# Side-chain swaps in a minibinder against a KTSC domain protein

The target is a KTSC domain-containing protein from Hyphomicrobiales.

Target sequence: MPSHLIKRTDYDPETRTLSVWLVTSENRYDYDDVPPETYAAFRRAFSKGRFFNRHIRDRFRFRVSRPG

Starting binder sequence: EVEIKAKRDIKTKKLTVTVGDSTRTYDFPSSGNVTFTFSKDDPTLSLYLNGEEVGRAYISKDQNLSEKEIMDIIDIHIFGLYDILDDALNQ

This is the structural model for those sequences.
Amino acid sequence: MPSHLIKRTDYDPETRTLSVWLVTSENRYDYDDVPPETYAAFRRAFSKGRFFNRHIRDRFRFRVSRPG
Amino acid sequence: EVEIKAKRDIKTKKLTVTVGDSTRTYDFPSSGNVTFTFSKDDPTLSLYLNGEEVGRAYISKDQNLSEKEIMDIIDIHIFGLYDILDDALNQ
Repeated sequence: MPSHLIKRTDYDPETRTLSVWLVTSENRYDYDDVPPETYAAFRRAFSKGRFFNRHIRDRFRFRVSRPG
Repeated sequence: EVEIKAKRDIKTKKLTVTVGDSTRTYDFPSSGNVTFTFSKDDPTLSLYLNGEEVGRAYISKDQNLSEKEIMDIIDIHIFGLYDILDDALNQ
């Protein structure tokens, strides 16, 4: 279940913003100030959902980016 | 103000979460007590299991989130809680 939570991600290294689309919501969640090394570890993770929950979700401030 | 309430039904193994007028129910096989708090000063949604903080969401200060958006954030944390409870669910 948790490994299928993440539908899509994009990372902007210039702004250090990690954008996450989850299967449970139509909104995009933009996480601020995510270090590039954290993103690199996320990309290598066996379970992207578990990595997100353990290392990103509770550590970085985010904004809800609404469609439209 | 948005109120967040969580209620466990241990016999049916359900967790019911209410945010304002919106309600969602989740399968929750653990007997643990679940609560949520929201702090406005440094906007943070916190999730507790048996009094221990097991999740939090640091929300941007310049957003005014709707009840649905708050509920969607709660969804994320409840699904993440299933990962944390994997050992507890196998009790």

All structures and binding outcomes here are computed, not measured.

## Design 1: D72T + D83I

What's the verdict on D72T + D83I in the starting binder?

Result: Unfavourable, with weaker predicted binding. T72 loses aspartate's hydrogen bond to target S25. I83 rests against target R50 and N53, but its side chain cannot keep the N53 hydrogen bond. Either loss could matter.

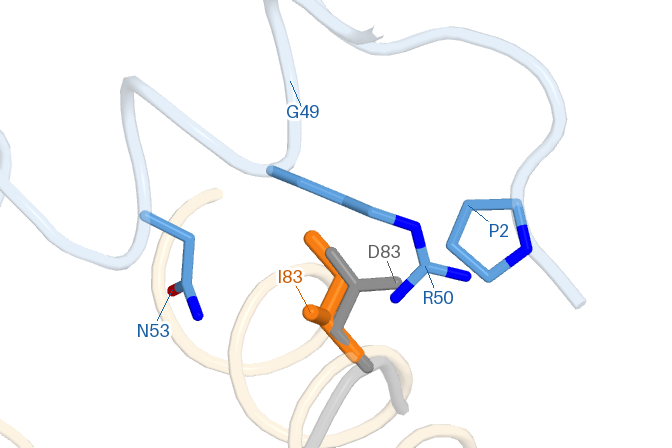
D83I near target R50 and N53, with the old side chain gray, the new orange and target residues blue. Throughout, dashed lines are the polar contacts of just the one model drawn; the description keeps to bonds found in a majority of the models.

## Design 2: E69S + I73L

Does E69S + I73L make a better binder?

Result: No, a far worse one is predicted. Originally, helix residues E69 and I73 meet target R66 and F62 respectively. Serine cannot keep the R66 salt bridge, but the variant has no reliable placement to explain the outcome.

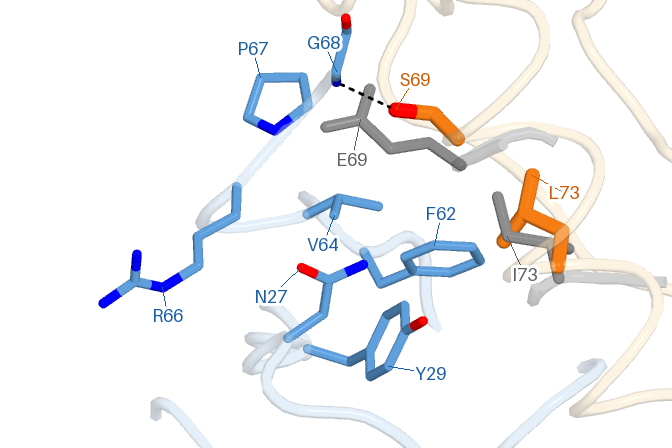
E69S + I73L near target F62, V64 and R66.

## Design 3: D42G + I59P

Is the D42G + I59P variant tighter or looser than the current lead?

Result: Neither; predicted affinity is about the same. G42 gives up a salt bridge to target R61, suggesting it is dispensable. P59 preserves the loop's backbone hydrogen bond to that arginine and its packing against target F62.

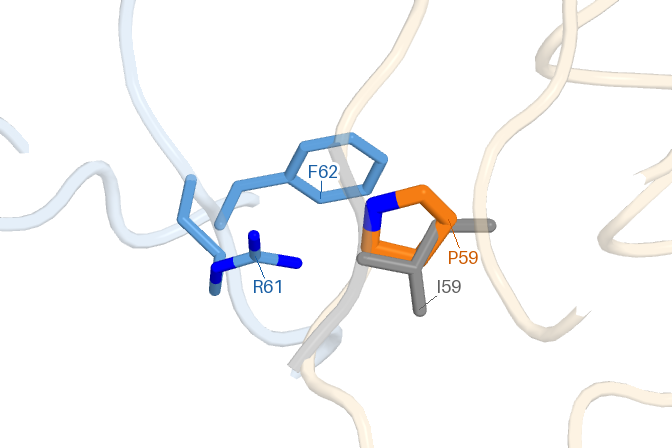
I59P beside target R61 and F62.

## Design 4: Q63K + D83A

What does Q63K + D83A do to affinity?

Result: It sharply reduces predicted affinity. The swaps replace the hydrogen-bond partners of target V64 and N53, and no dependable pose emerges. Lysine might also be repelled by target R63.

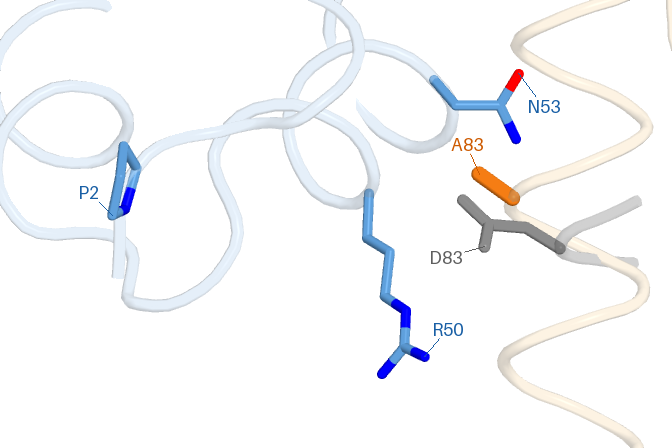
D83A near target P2, R50 and N53.

## Design 5: A57M + S60A

Does A57M + S60A outperform the current lead?

Result: Yes, it is predicted to bind better and becomes the current lead. On the binder's strand, the longer M57 reaches target R57 as well as F62. A60 loses serine's hydrogen bond to target R63 but keeps the backbone pairing with target F62. Added packing may outweigh that loss and binder H77's lost contacts, though neither swap is tested alone.

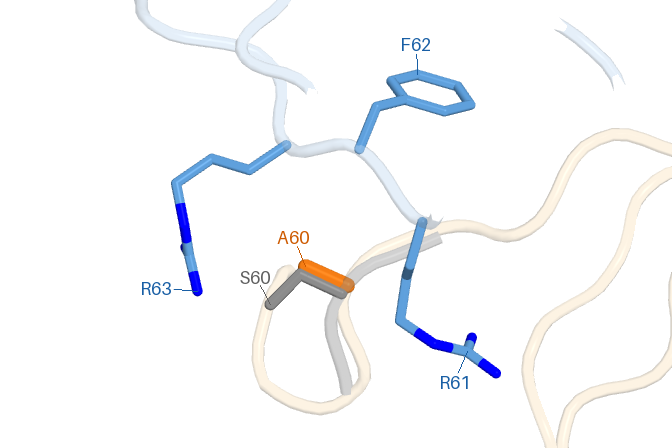
S60A beside target R61, F62 and R63.

## Design 6: I59Y + N64Q

Does I59Y + N64Q compromise binding?

Result: No, predicted binding is intact. These loop positions keep their hydrogen bonds to target R61 and R66, plausibly because both use the binder's backbone. Y59 also maintains contact with target F62.

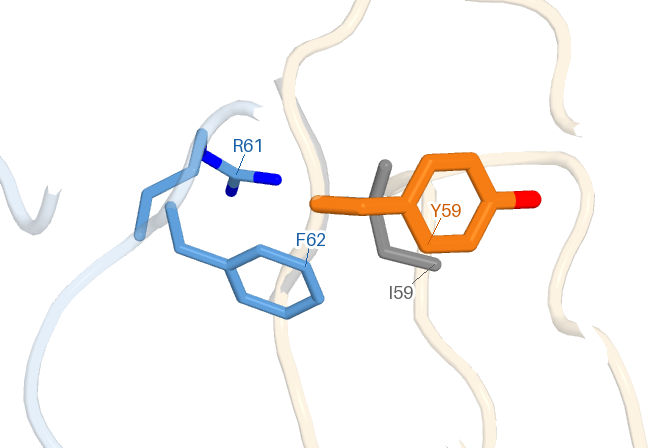
I59Y beside target R61 and F62.

## Design 7: M57A + I76H

What's the verdict on M57A + I76H?

Result: Unfavourable, with much weaker predicted binding. A57 no longer reaches target R57. H76 still touches target L22 and R57 but trades Y29 for F52. Its polar ring may suit this largely hydrophobic patch poorly.

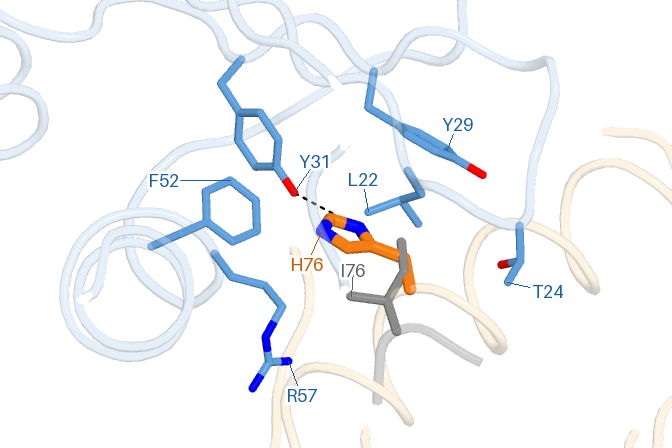
I76H among target L22, Y29, F52 and R57.

## Design 8: D62Y + D87W

Does D62Y + D87W make a better binder?

Result: No, a far worse one is predicted. In the current lead, D62 forms a salt bridge with target R63, and D87 with target R50 and R54. Neutral aromatics cannot replace that charge pairing, though the variant's placement is uncertain.

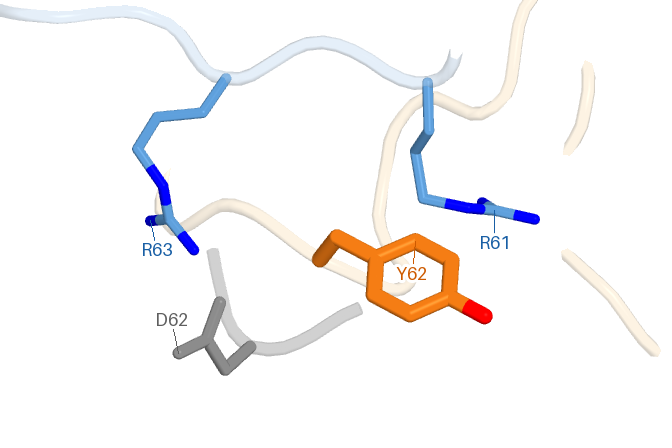
D62Y near target R61 and R63, overlaid on the earlier design's pose.

## Design 9: L65K + D83T

Is the L65K + D83T variant tighter or looser than the current lead?

Result: Much looser, as modelled. Charged K65 abandons leucine's hydrophobic contact with target V64. T83 keeps the hydrogen bond to target N53 and adds contacts with L5 and G49. The binder also sits differently, obscuring each swap's role.

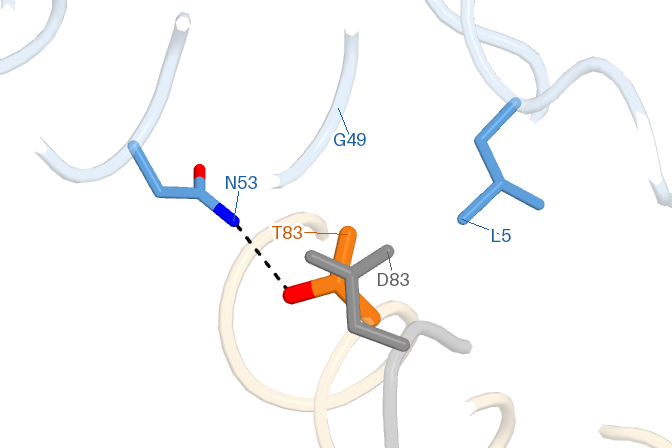
D83T near target L5, G49 and N53, with the old binder overlaid on the new pose.

## Design 10: Q63Y + D72H

What does Q63Y + D72H do to affinity?

Result: It greatly reduces predicted affinity. In the current lead, Q63 hydrogen-bonds to target V64's backbone, and D72 to target S25. Bulkier rings may disrupt both, but there is no trustworthy pose to check.

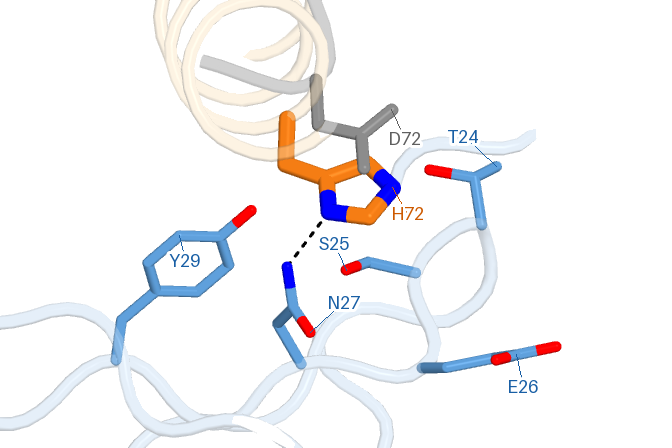
D72H near target S25, N27 and Y29.

## Design 11: V54L + I73P

Does V54L + I73P outperform the current lead?

Result: No, it is predicted to underperform. L54 gains a backbone hydrogen bond to target R57, and P73 still touches target F62. Proline may distort the helix, since binder I76 loses target Y29 and binder F79 loses target T24.

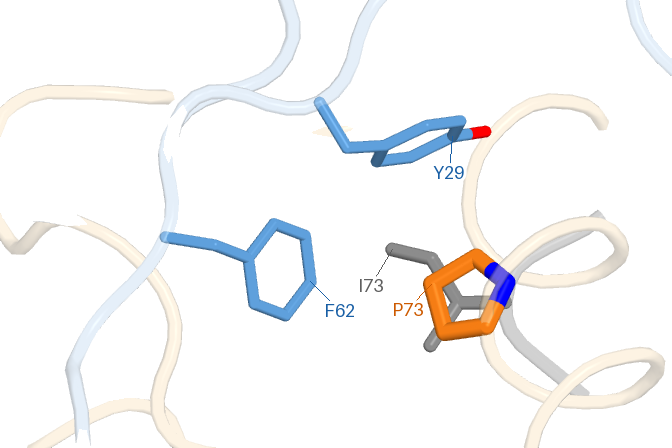
I73P near target Y29 and F62.

## Design 12: D72E + I76E

Does D72E + I76E compromise binding?

Result: Yes, predicted binding weakens. E72 leaves target S25 for a salt bridge with R66. E76 exchanges packing against target L22, Y29 and R57 for hydrogen bonds to T24, S25, N27 and Y29. These may not repay the cost of stripping water from a charge.

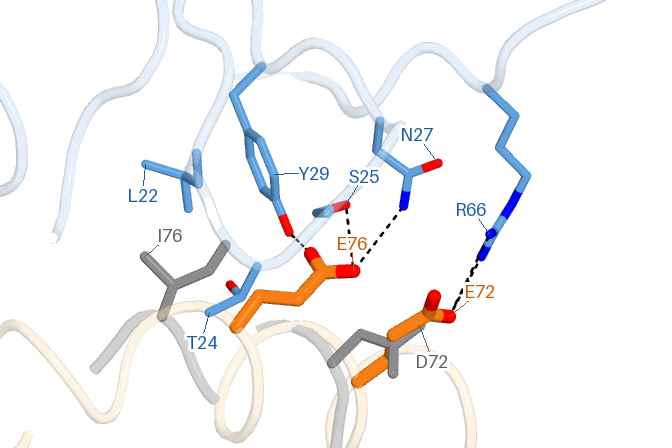
D72E + I76E near target S25, Y29 and R66, with the old binder overlaid on the new pose.

## Design 13: R56L + D72A

What's the verdict on R56L + D72A?

Result: Unfavourable, with weaker predicted binding. L56 retains the backbone hydrogen bond to target D58, whereas A72 loses the bond to target S25, making that the likelier cause.

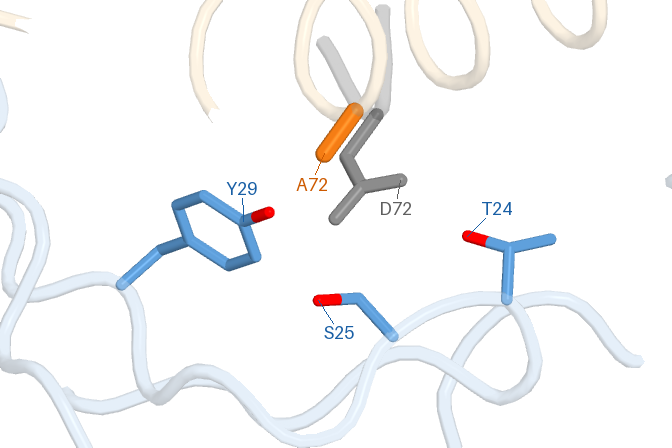
D72A near target T24, S25 and Y29.

## Design 14: Y48F + F79Y

Does Y48F + F79Y make a better binder?

Result: No, predicted binding is about the same. Binder position 48 makes no lasting target contact either way, and Y79 lies against target L5 and T24 just as phenylalanine does.

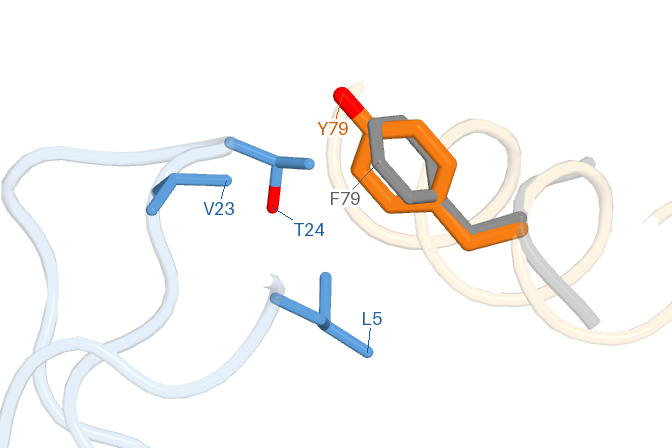
F79Y near target L5, V23 and T24.

## Design 15: I59W + D83L

Is the I59W + D83L variant tighter or looser than the current lead?

Result: Much tighter in the prediction, so it becomes the current lead. W59 keeps the contacts with target R61 and F62, while neighbouring binder Y58 shifts from target D58 to F60 and the R59 backbone. L83 trades a hydrogen bond for packing against target R50 and N53. Both swaps may bury more nonpolar surface, but their contributions cannot be separated.

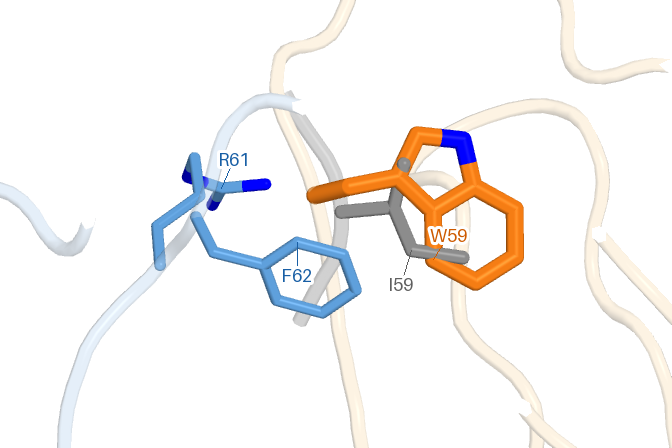
I59W beside target R61 and F62.

## Design 16: F79Y + D86E + L89E

What does F79Y + D86E + L89E do to affinity?

Result: It raises predicted affinity, and this design becomes the current lead. Y79 touches target P2 and G49 as well as L5, E86 preserves the salt bridge with target R50, and binder position 89 stays off the interface. Binder V54 gains a backbone hydrogen bond to target R57. Tyrosine's wider contact may help, although design 14 includes F79Y without a gain.

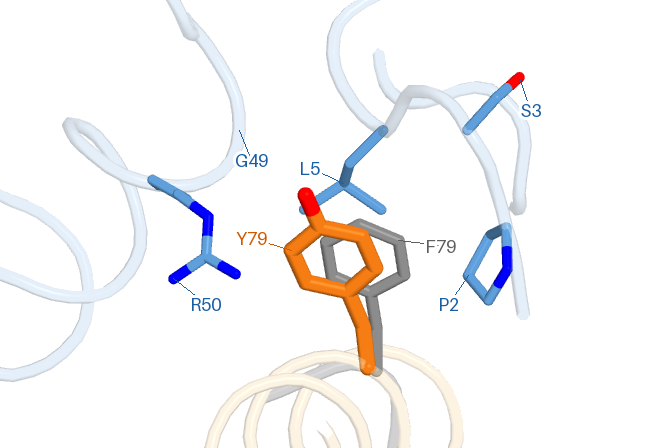
F79Y near target P2, L5 and G49.

## Design 17: V54W + W59D

Does V54W + W59D outperform the current lead?

Result: No, it is predicted to underperform badly. Aspartate removes the binder's nonpolar surface beside target F62, and W54 could crowd target R57. Both explanations are tentative because the variant cannot be placed reliably.

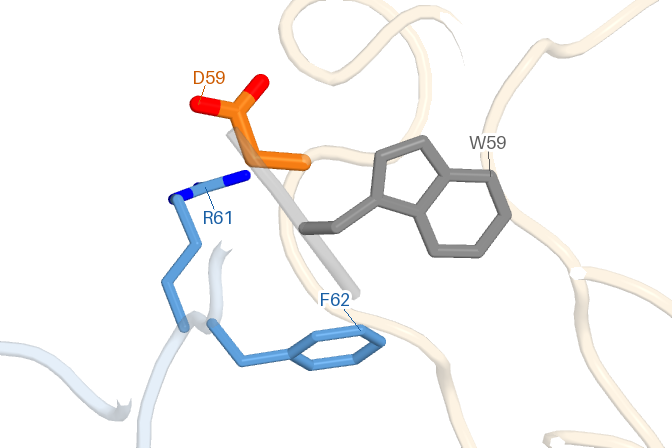
W59D near target R61 and F62, overlaid on the earlier design's pose.

## Design 18: W59I + A60S + Q63A

Does W59I + A60S + Q63A compromise binding?

Result: Yes, predicted binding weakens. I59 and S60 keep their positions' contacts, but the short A63 lets go of target R63 and V64. Binder Y58 also loses the contacts gained in design 15, suggesting that W59 supports them.

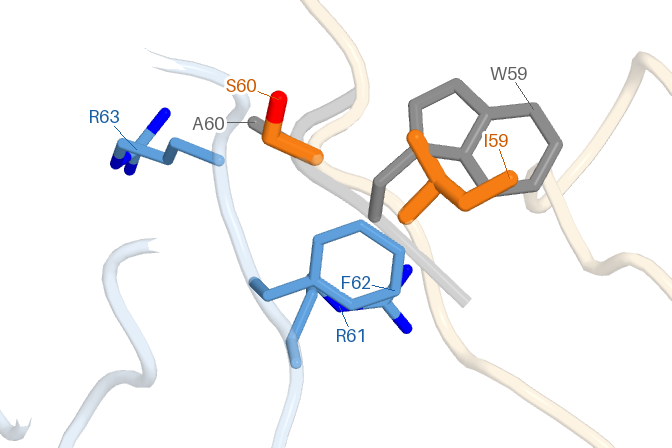
W59I + A60S beside target R61, F62 and R63.

## Design 19: Y58Q + Q63W + G80I

What's the verdict on Y58Q + Q63W + G80I?

Result: Unfavourable, with far weaker predicted binding. Q58 removes the ring lying against target F60 and R61, W63 replaces target V64's hydrogen-bond partner, and I80 adds bulk near target N53 and R57. Without a credible pose, the cause remains unresolved.

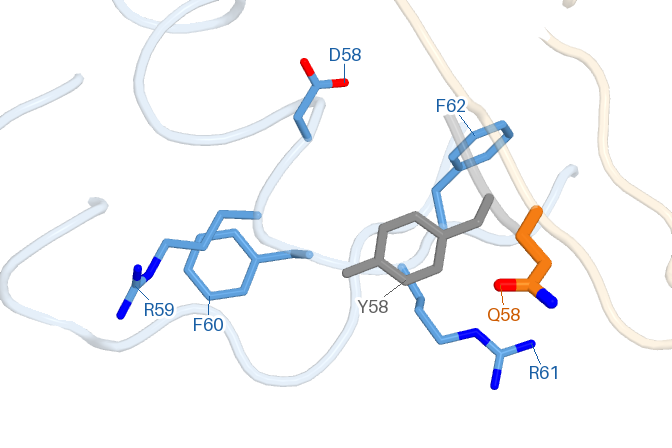
Y58Q near target R59, F60, R61 and F62.

## What this target wants from a binder

The best overall is design 16, carrying A57M + I59W + S60A + F79Y + D83L + D86E + L89E. It is predicted to bind far better than the start, with a confidently modelled interface.

Final binder sequence: EVEIKAKRDIKTKKLTVTVGDSTRTYDFPSSGNVTFTFSKDDPTLSLYLNGEEVGRMYWAKDQNLSEKEIMDIIDIHIYGLYLILEDAENQ

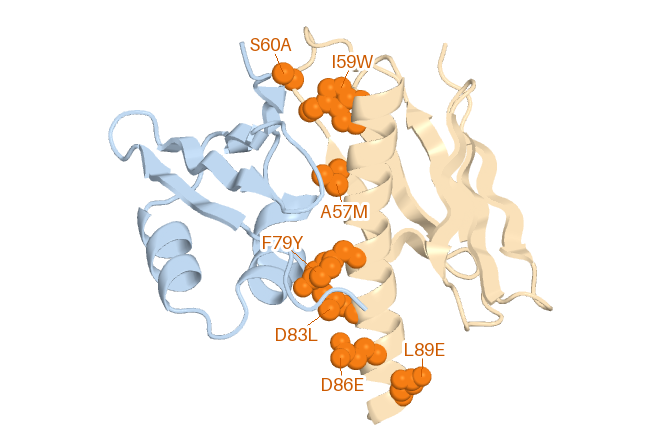
The final complex, with the target pale blue, the binder pale orange and side chains that differ from the start as orange spheres.

The predictions favour a binder strand and loop whose backbone hydrogen-bonds along target R57 to R66. Large side chains at binder M57, Y58 and W59 pack around target F60 to F62. A small A60 suffices, while polar Q63 and hydrophobic L65 hold target V64.

On the binder's helix, they favour hydrophobic I73 against target F62, I76 against target L22 and Y29, and L83 against target R50 and N53, plus an aromatic at 79 beside target L5. Acidic binder residues 62, 69, 86 and 87 complement target arginines, and binder D72 hydrogen-bonds to target S25.

The predictions disfavour replacing binder Q63 or D72, placing polar residues at 76 or charges at 59 or 65, putting proline in the helix, and removing the acids at 62, 69 or 87. Because the swaps come in combinations, each single-position preference remains an inference.